A proline in one of the helices of a Streptomyces N-acetyltransferase lay at the heart of the site studied here, with a strand on one side and a second helix nearby. Variants of a 67-residue minibinder were compared against this target. All structures were computed models of the two proteins together, and all outcomes were predicted from them rather than measured.

Target sequence: MTEIRDDRPHGRIEAYEDGRGVGHISYFVLDGDPSALVAVHTVVEPAHEGKGVASSLVREFYAMAVRDGLAVVPLCPYAAKWAERHPDEAPAAPPELVQAAKAQLASDPRTW

Starting binder: SLLEIAEELAKELGKVKGVEVEALNGNVYIWYYKGDDDGLLAIINIKKIKNEEELRKAFEEVRKLAQ

Here is the predicted structure of the unmutated complex.
């Protein structure tokens, strides 16, 4: 059974199977009105690739953001492509938040 | 100009399999993706590049990371 847990202080939403981590999305928080979660890295353990873990992670990432009143900016390619395929589950972020997210990413040398 | 050269270098880099390149406001964002895995390879700030030689070196270093 796959469980998805958010670790907001460390900016990771993680997938577990049988208590073992099988994938995650790394993100940062962009303060604003609304604040946004910015996805920058999607990782799935090689043994679990092609089994829907990454898709489940992105889906829950968006669902969590909606529940919390947050926008999502999907900068990493997997999340961006997923959002394009699921417009009814992936509300578009305002263009100015997208621009701010990219600027924040460029200004923070700690980002990957 | 450096901007025109950067656009051409980005276009060539974007031809590498699993690499996506986006330019916005003087920054070039270079991403990789492979299956269910992705990430940021580099951000090249064109405004901080002094000349063509430095620009080409920056793109070549990113190309090495993408391979």
């Amino acid at each position: 059974m796959t469980e998805i847990r958010d670790d907001r202080p460390h900016g990771r939403i993680e997938a577990y199977e049988d208590g073992r981590g099988v994938g995650h999305i790394s993100y940062f928080v962009l303060d604003g009105d609304p604040s946004a979660l910015v996805a920058v890295h999607t990782v799935v353990e090689p043994a679990h690739e092609g089994k829907g873990v990454a898709s489940s992670l992105v889906r829950e990432f968006y669902a969590m953001a909606v529940r919390d009143g947050l926008a999502v900016v999907p900068l990493c390619p997997y999340a961006a492509k997923w959002a394009e395929r699921h417009p009814d589950e992936a509300p578009a972020a305002p263009p100015e938040l997208v621009q701010a997210a990219k600027a924040q990413l460029a200004s923070d040398p700690r980002t990957w | 100009s450096l901007l025109e050269i950067a656009e051409e270098l980005a276009k060539e880099l974007g031809k590498v399999k699993g690499v996506e390149v986006e330019a916005l406001n003087g920054n070039v964002y270079i991403w990789y993706y492979k299956g269910d895995d992705d990430g940021l390879l580099a951000i090249i700030n064109i405004k901080k590049i002094k000349n063509e030689e430095e620009l080409r070196k920056a793109f070549e270093e990113v190309r090495k990371l993408a391979q």

At the start, binder Trp31 and Asp38 both rested against that proline, target Pro77. Each trial made one or two swaps in the template, meaning the best binder design up to that point.

Trial 1 combined Y29W and Y32Q in the binder's second strand and gave a poorer predicted binder. Tyr29 had hydrogen-bonded to the backbone of target Lys102 and lain against Lys102 and Ala106, while Tyr32 only grazed target His41 and Pro77. The variant could not be placed reliably on the target, and neither swap could be singled out.

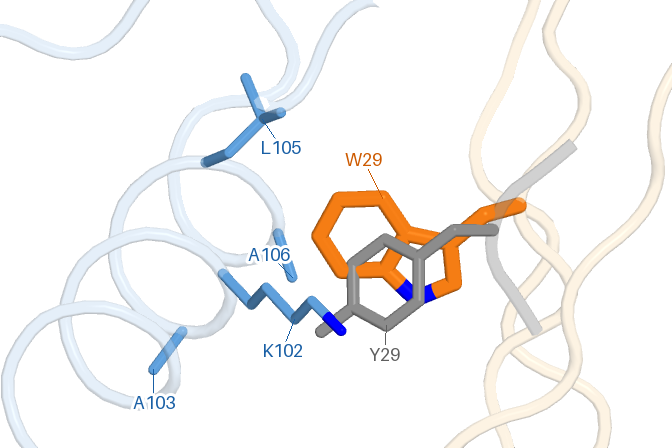
Y29W near target Lys102 and Ala106, with the old side chain in gray, the new one in orange and target residues in blue. Each close-up shows one of several predicted models, with close polar atoms joined by dashes; the text goes by what most predictions agree on, which may be fewer bonds.

In trial 2, D37S came out far ahead in the prediction and became the template. Asp37, in the third strand, had merely brushed target His41, Thr42 and Val43, whereas serine hydrogen-bonded to the backbone of target Val44. Binder Asp36 also traded contact with target Ala54 for Glu49. A small, neutral hydroxyl can donate or accept a hydrogen bond, and probably suited this backbone better than a carboxylate.

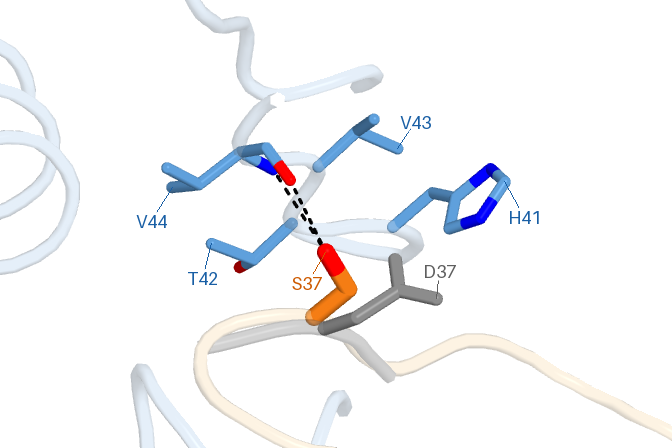
D37S beside target His41, Thr42, Val43 and Val44.

Predicted affinity was lower with S37A in trial 3. Alanine lost the bond to target Val44 and made only faint contact with Thr42, and a template hydrogen bond from binder Tyr32 to target His41 also disappeared. Since alanine is serine without its hydroxyl, small size alone appeared insufficient.

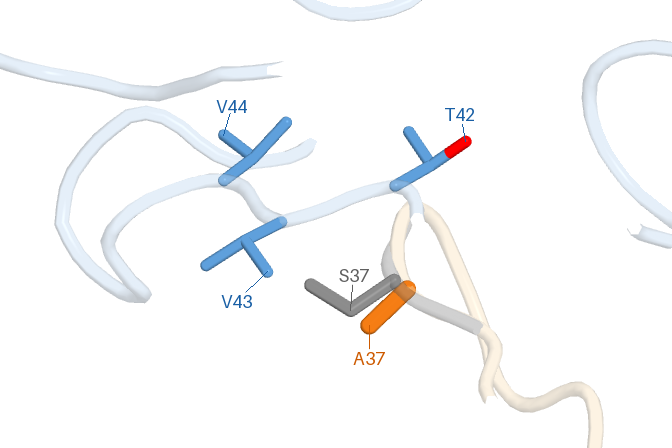
S37A beside target Thr42, Val43 and Val44.

Trial 4 placed D36H in the loop before the third strand, and the variant was expected to be a weaker binder. Aspartate had touched target Val44 and Glu49 and hydrogen-bonded to the backbone of Gly50. Histidine kept only the Val44 contact, suggesting that its ring could not replace the carboxylate as a partner for this target loop.

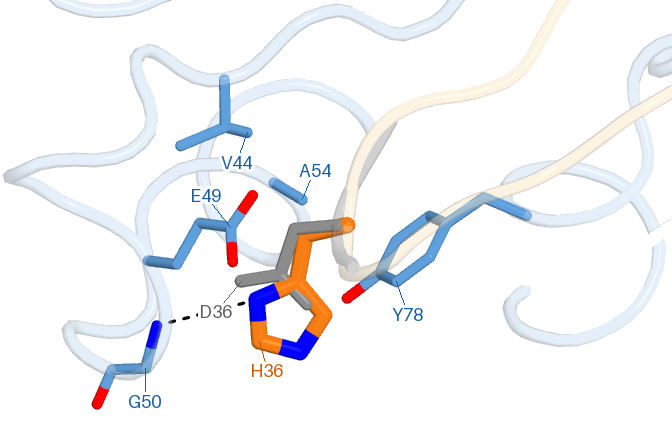
D36H near target Val44, Glu49 and Gly50.

S37T, in trial 5, left predicted affinity about the same, and serine stayed. Threonine preserved the hydrogen bond to target Val44 and added contact with target Val43. This supported the hydroxyl as the useful feature, with the extra methyl group tolerated.

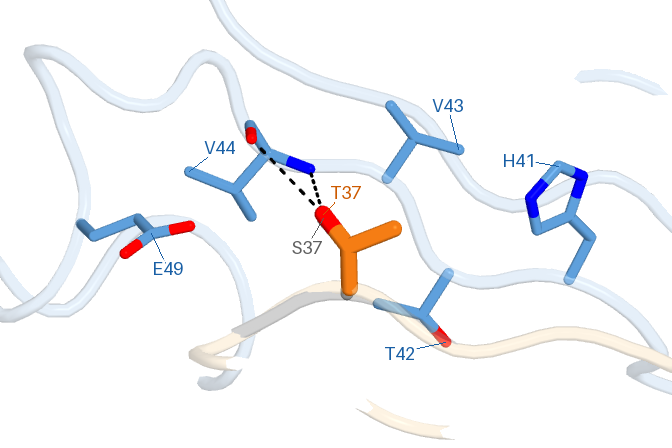
S37T beside target Val43 and Val44.

Trial 6, L40K, produced a much poorer predicted binder. The third-strand leucine had nestled against target Leu105 and Trp112, but lysine only skimmed target His41. Binder Tyr29 and Leu41 picked up contacts with the vacated residues without making up the loss. A charged side chain was probably ill suited to this hydrophobic patch.

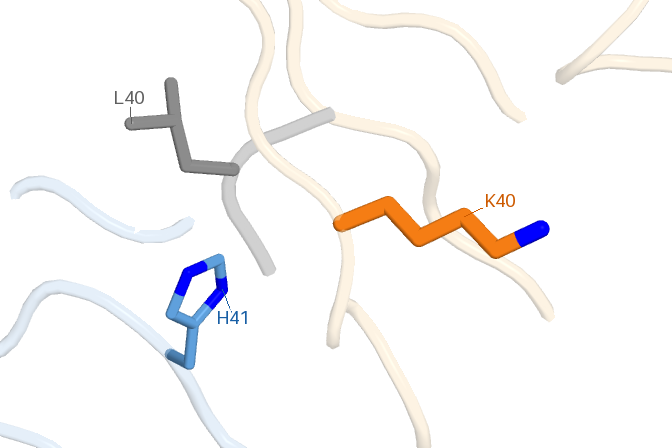
L40K near target His41, with the old binder laid onto the new pose.

With D38A in trial 7, predicted affinity was higher, and the swap was carried forward. Asp38 had hydrogen-bonded to target His41, Thr42 and Tyr78. Alanine kept the backbone-to-backbone bond with Thr42 and sat against target Pro77 and Tyr78, while the backbone of binder Leu40 gained a bond to His41. The aspartate's extra bonds may not have repaid the cost of stripping water from its charge.

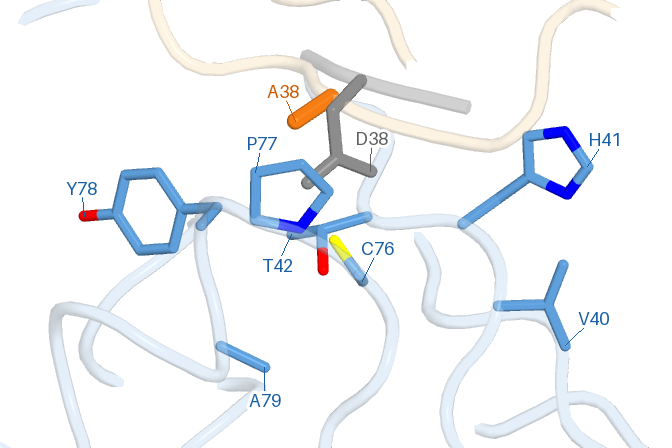
D38A among target His41, Thr42, Pro77 and Tyr78.

A38K fell far behind the new template in the prediction for trial 8. Alanine had fitted against target Thr42, Pro77 and Tyr78, but the lysine variant yielded no dependable arrangement of the complex. Its contacts could not be read, though a long, charged side chain plausibly lacked room.

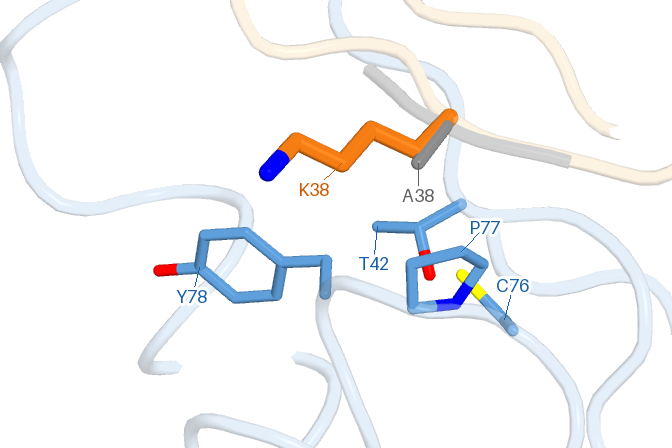
A38K among target Thr42, Cys76, Pro77 and Tyr78.

Trial 9 paired A23I with Y33T and gave a better predicted binder, so both joined Ser37 and Ala38 in the template. Position 23, in the first strand, made no consistent target contact before or after. Tyr33 had by then lost its initial contacts with target Pro77 and Lys81, and threonine scarcely reached Pro77. The contacts did not explain the gain, and neither swap could be credited alone.

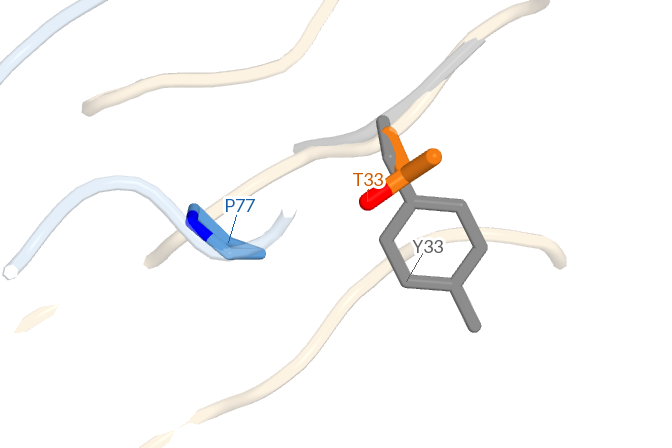
Y33T near target Pro77.

In trial 10, D36E came out about level in the prediction and was not kept. Like aspartate, glutamate touched target Val44 and Glu49 and bonded to the Gly50 backbone, and its own backbone added a bond to Glu49. Either length of acidic side chain seemed to serve.

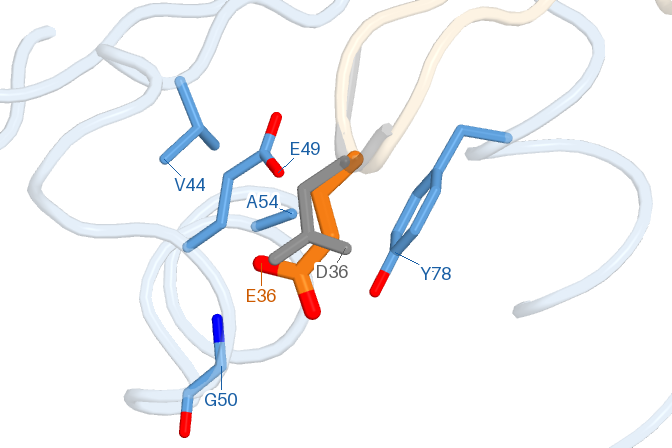
D36E near target Val44, Glu49 and Gly50.

The Y29N variant of trial 11 was expected to be a weaker binder. Asparagine held none of the tyrosine's contacts with target Lys102 and Ala106, and binder Ile43 also lost touch with Ala106. Although capable of hydrogen bonding, asparagine was probably too short to reach this helix, and it offered no ring to lay against it.

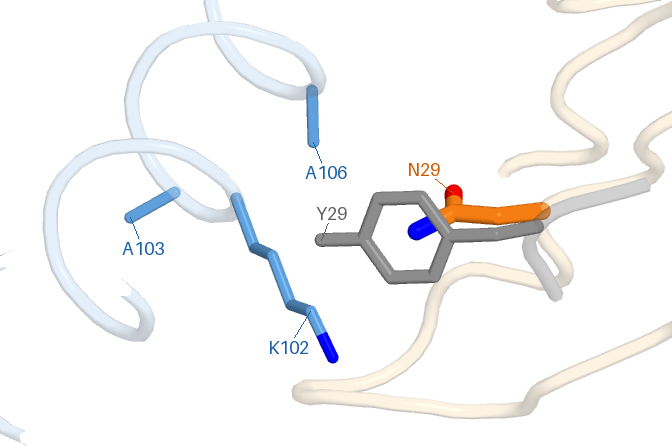
Y29N beside target Lys102, Ala103 and Ala106.

Trial 12 combined E20Y with D36L, and predicted affinity was lower. Glu20, in the first strand, had lightly touched target Pro77 and Lys81, and tyrosine found no lasting contact. Leu36 still met target Val44 and Glu49 but lacked the hydrogen bond to Gly50. That loss echoed D36H, although the effects of the two swaps could not be separated.

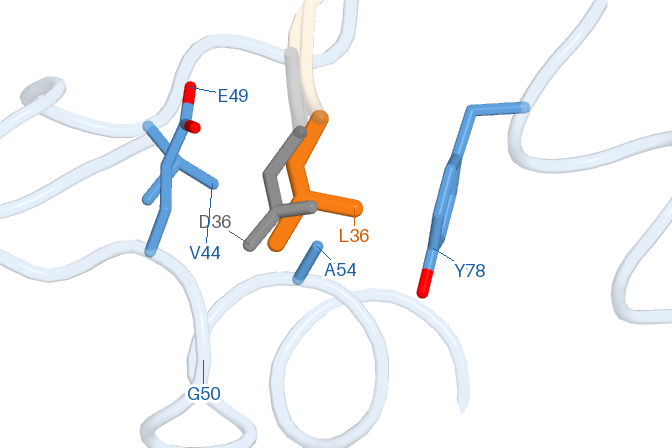
D36L near target Val44, Glu49 and Gly50.

E20Y and S37F together, in trial 13, made a much poorer predicted binder. Tyr20 again had no regular partner, and Phe37 leaned on target Val43 in place of the serine's bond to Val44. Binder Ala38 also lost contact with target Pro77, and binder Leu40 lost a backbone bond to target Val40, suggesting that the third strand had shifted.

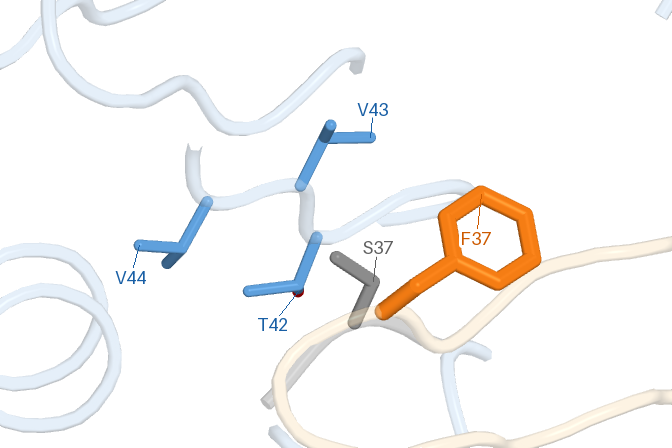
S37F beside target Thr42, Val43 and Val44.

Trial 14 tested Y32E, which left predicted affinity essentially unchanged and the template as it was. Tyrosine had been in marginal contact with target His41 and Pro77, and glutamate made no persistent contact. This side chain appeared to contribute little to the interface.

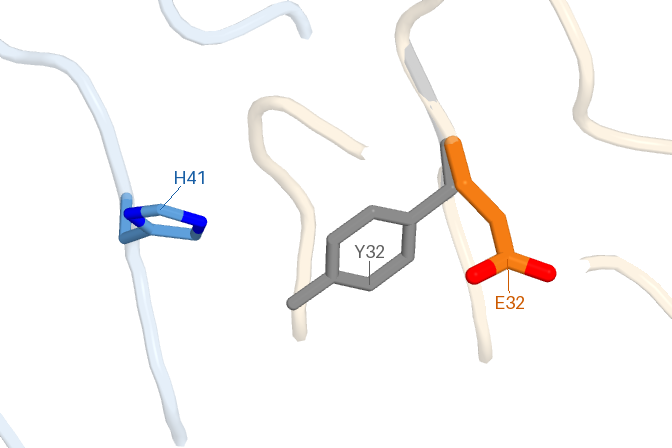
Y32E near target His41.

E20I roughly tied with the template in the prediction for trial 15 and was not adopted. Isoleucine settled against target Pro77, which glutamate had only brushed, while binder Leu40 lost its backbone bond to target Val40. Added hydrophobic contact here brought no evident net benefit.

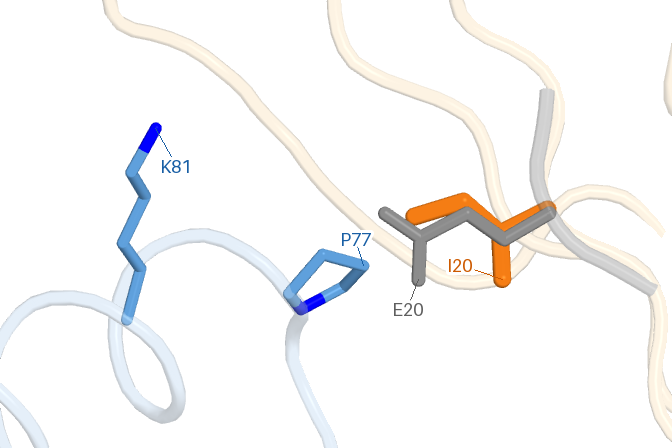
E20I near target Pro77 and Lys81.

In trial 16, predicted affinity was far lower with A38Q. Glutamine retained the alanine's contacts with target Thr42, Pro77 and Tyr78 and even added a bond to the Tyr78 backbone. Binder Leu40 lost its bond to target Val40, but that had also happened without penalty in the previous two trials. The contacts thus left the drop unexplained, though crowding or burial of a polar amide may have contributed.

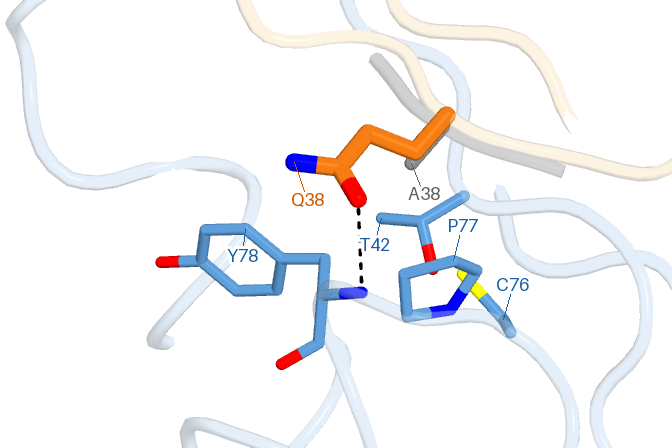
A38Q among target Thr42, Cys76, Pro77 and Tyr78.

Trial 17 repeated A38K, now on the template carrying Ile23 and Thr33, and the variant was again expected to be a much weaker binder. No trustworthy complex emerged to compare with the alanine's fit against target Pro77 and Tyr78. Aspartate, glutamine and lysine had all trailed alanine, consistent with a site suited to a small, nonpolar side chain.

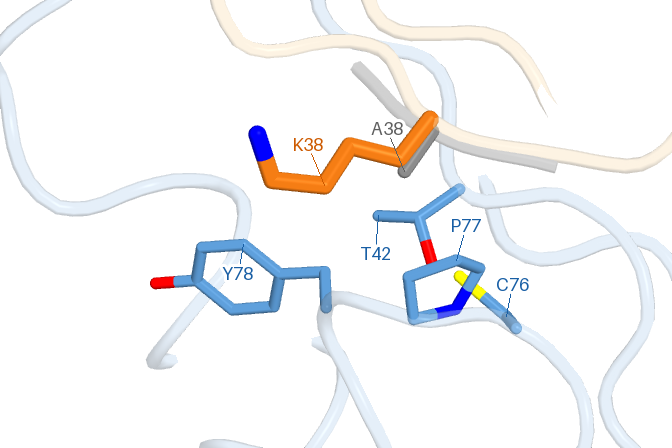
A38K beside target Thr42, Cys76, Pro77 and Tyr78.

S37F alone came out behind in the prediction in trial 18. The ring lay against target His41 and Val43 but could not supply the serine's hydrogen bond to Val44. Binder Asp36 lost its bond to target Gly50, and binder Ala38 its contact with target Pro77. The setback was smaller than in trial 13, suggesting that E20Y had added to the loss there.

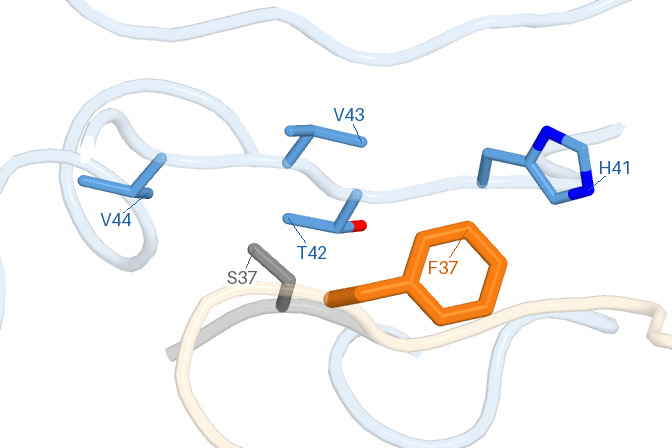
S37F beside target His41, Thr42, Val43 and Val44.

Trial 19 joined Y29Q with L40F and gave a poorer predicted binder. Gln29 kept the hydrogen bond to the backbone of target Lys102 but lost the tyrosine's packing against Lys102 and Ala106. Phe40 held on to target Val40 and Leu105 and reached Pro109 and Trp112, while giving up the backbone bond to His41. A cost from losing the tyrosine ring would agree with Y29N, but neither swap was tested alone.

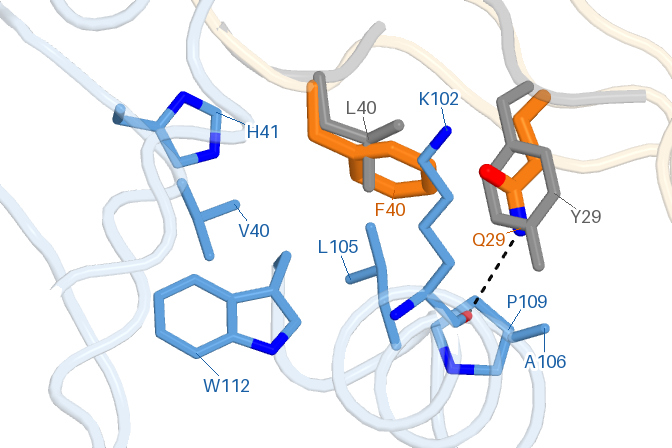
L40F and Y29Q near target Val40, His41, Lys102, Leu105, Ala106, Pro109 and Trp112.

The best design overall was the template from trial 9, carrying A23I, Y33T, D37S and D38A. It was a far better predicted binder than the start, and its interface was modeled with confidence.

Final binder: SLLEIAEELAKELGKVKGVEVEILNGNVYIWYTKGDSAGLLAIINIKKIKNEEELRKAFEEVRKLAQ

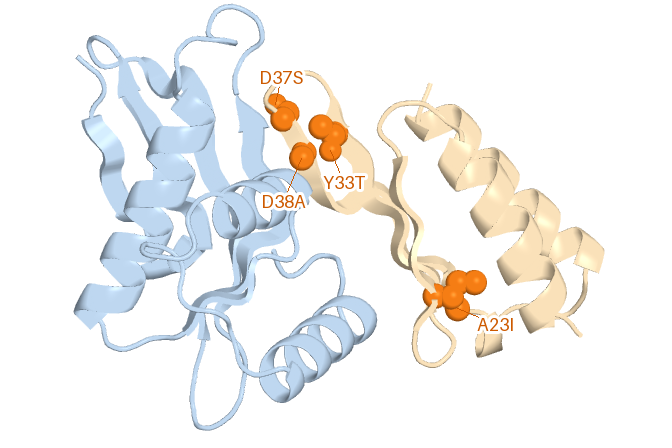
The whole final complex, with the target in pale blue, the binder in pale orange and side chains that differ from the start as orange spheres.

Taken together, the predictions favored a binder whose third strand ran along target Val40 to Val44, held by backbone hydrogen bonds from binder positions 38 and 40. They favored aspartate or glutamate at position 36 to engage the backbone of target Gly50, serine or threonine at 37 to bond with target Val44, and alanine at 38 against target Pro77 and Tyr78. Leucine was preferred at 40, beside target Leu105, and tyrosine at 29, against target Lys102 and Ala106.

Binder Trp31 spanned target Leu75, Cys76, Pro77 and Leu105, while binder Glu22, Leu24 and Ile43 met the helix bearing Lys102, with Glu22 forming a salt bridge. These four were never varied, so their preferences remained untested. The predictions disfavored long or charged side chains at binder position 38, lysine at 40, loss of the hydroxyl at 37, histidine at 36 and a short polar residue at 29.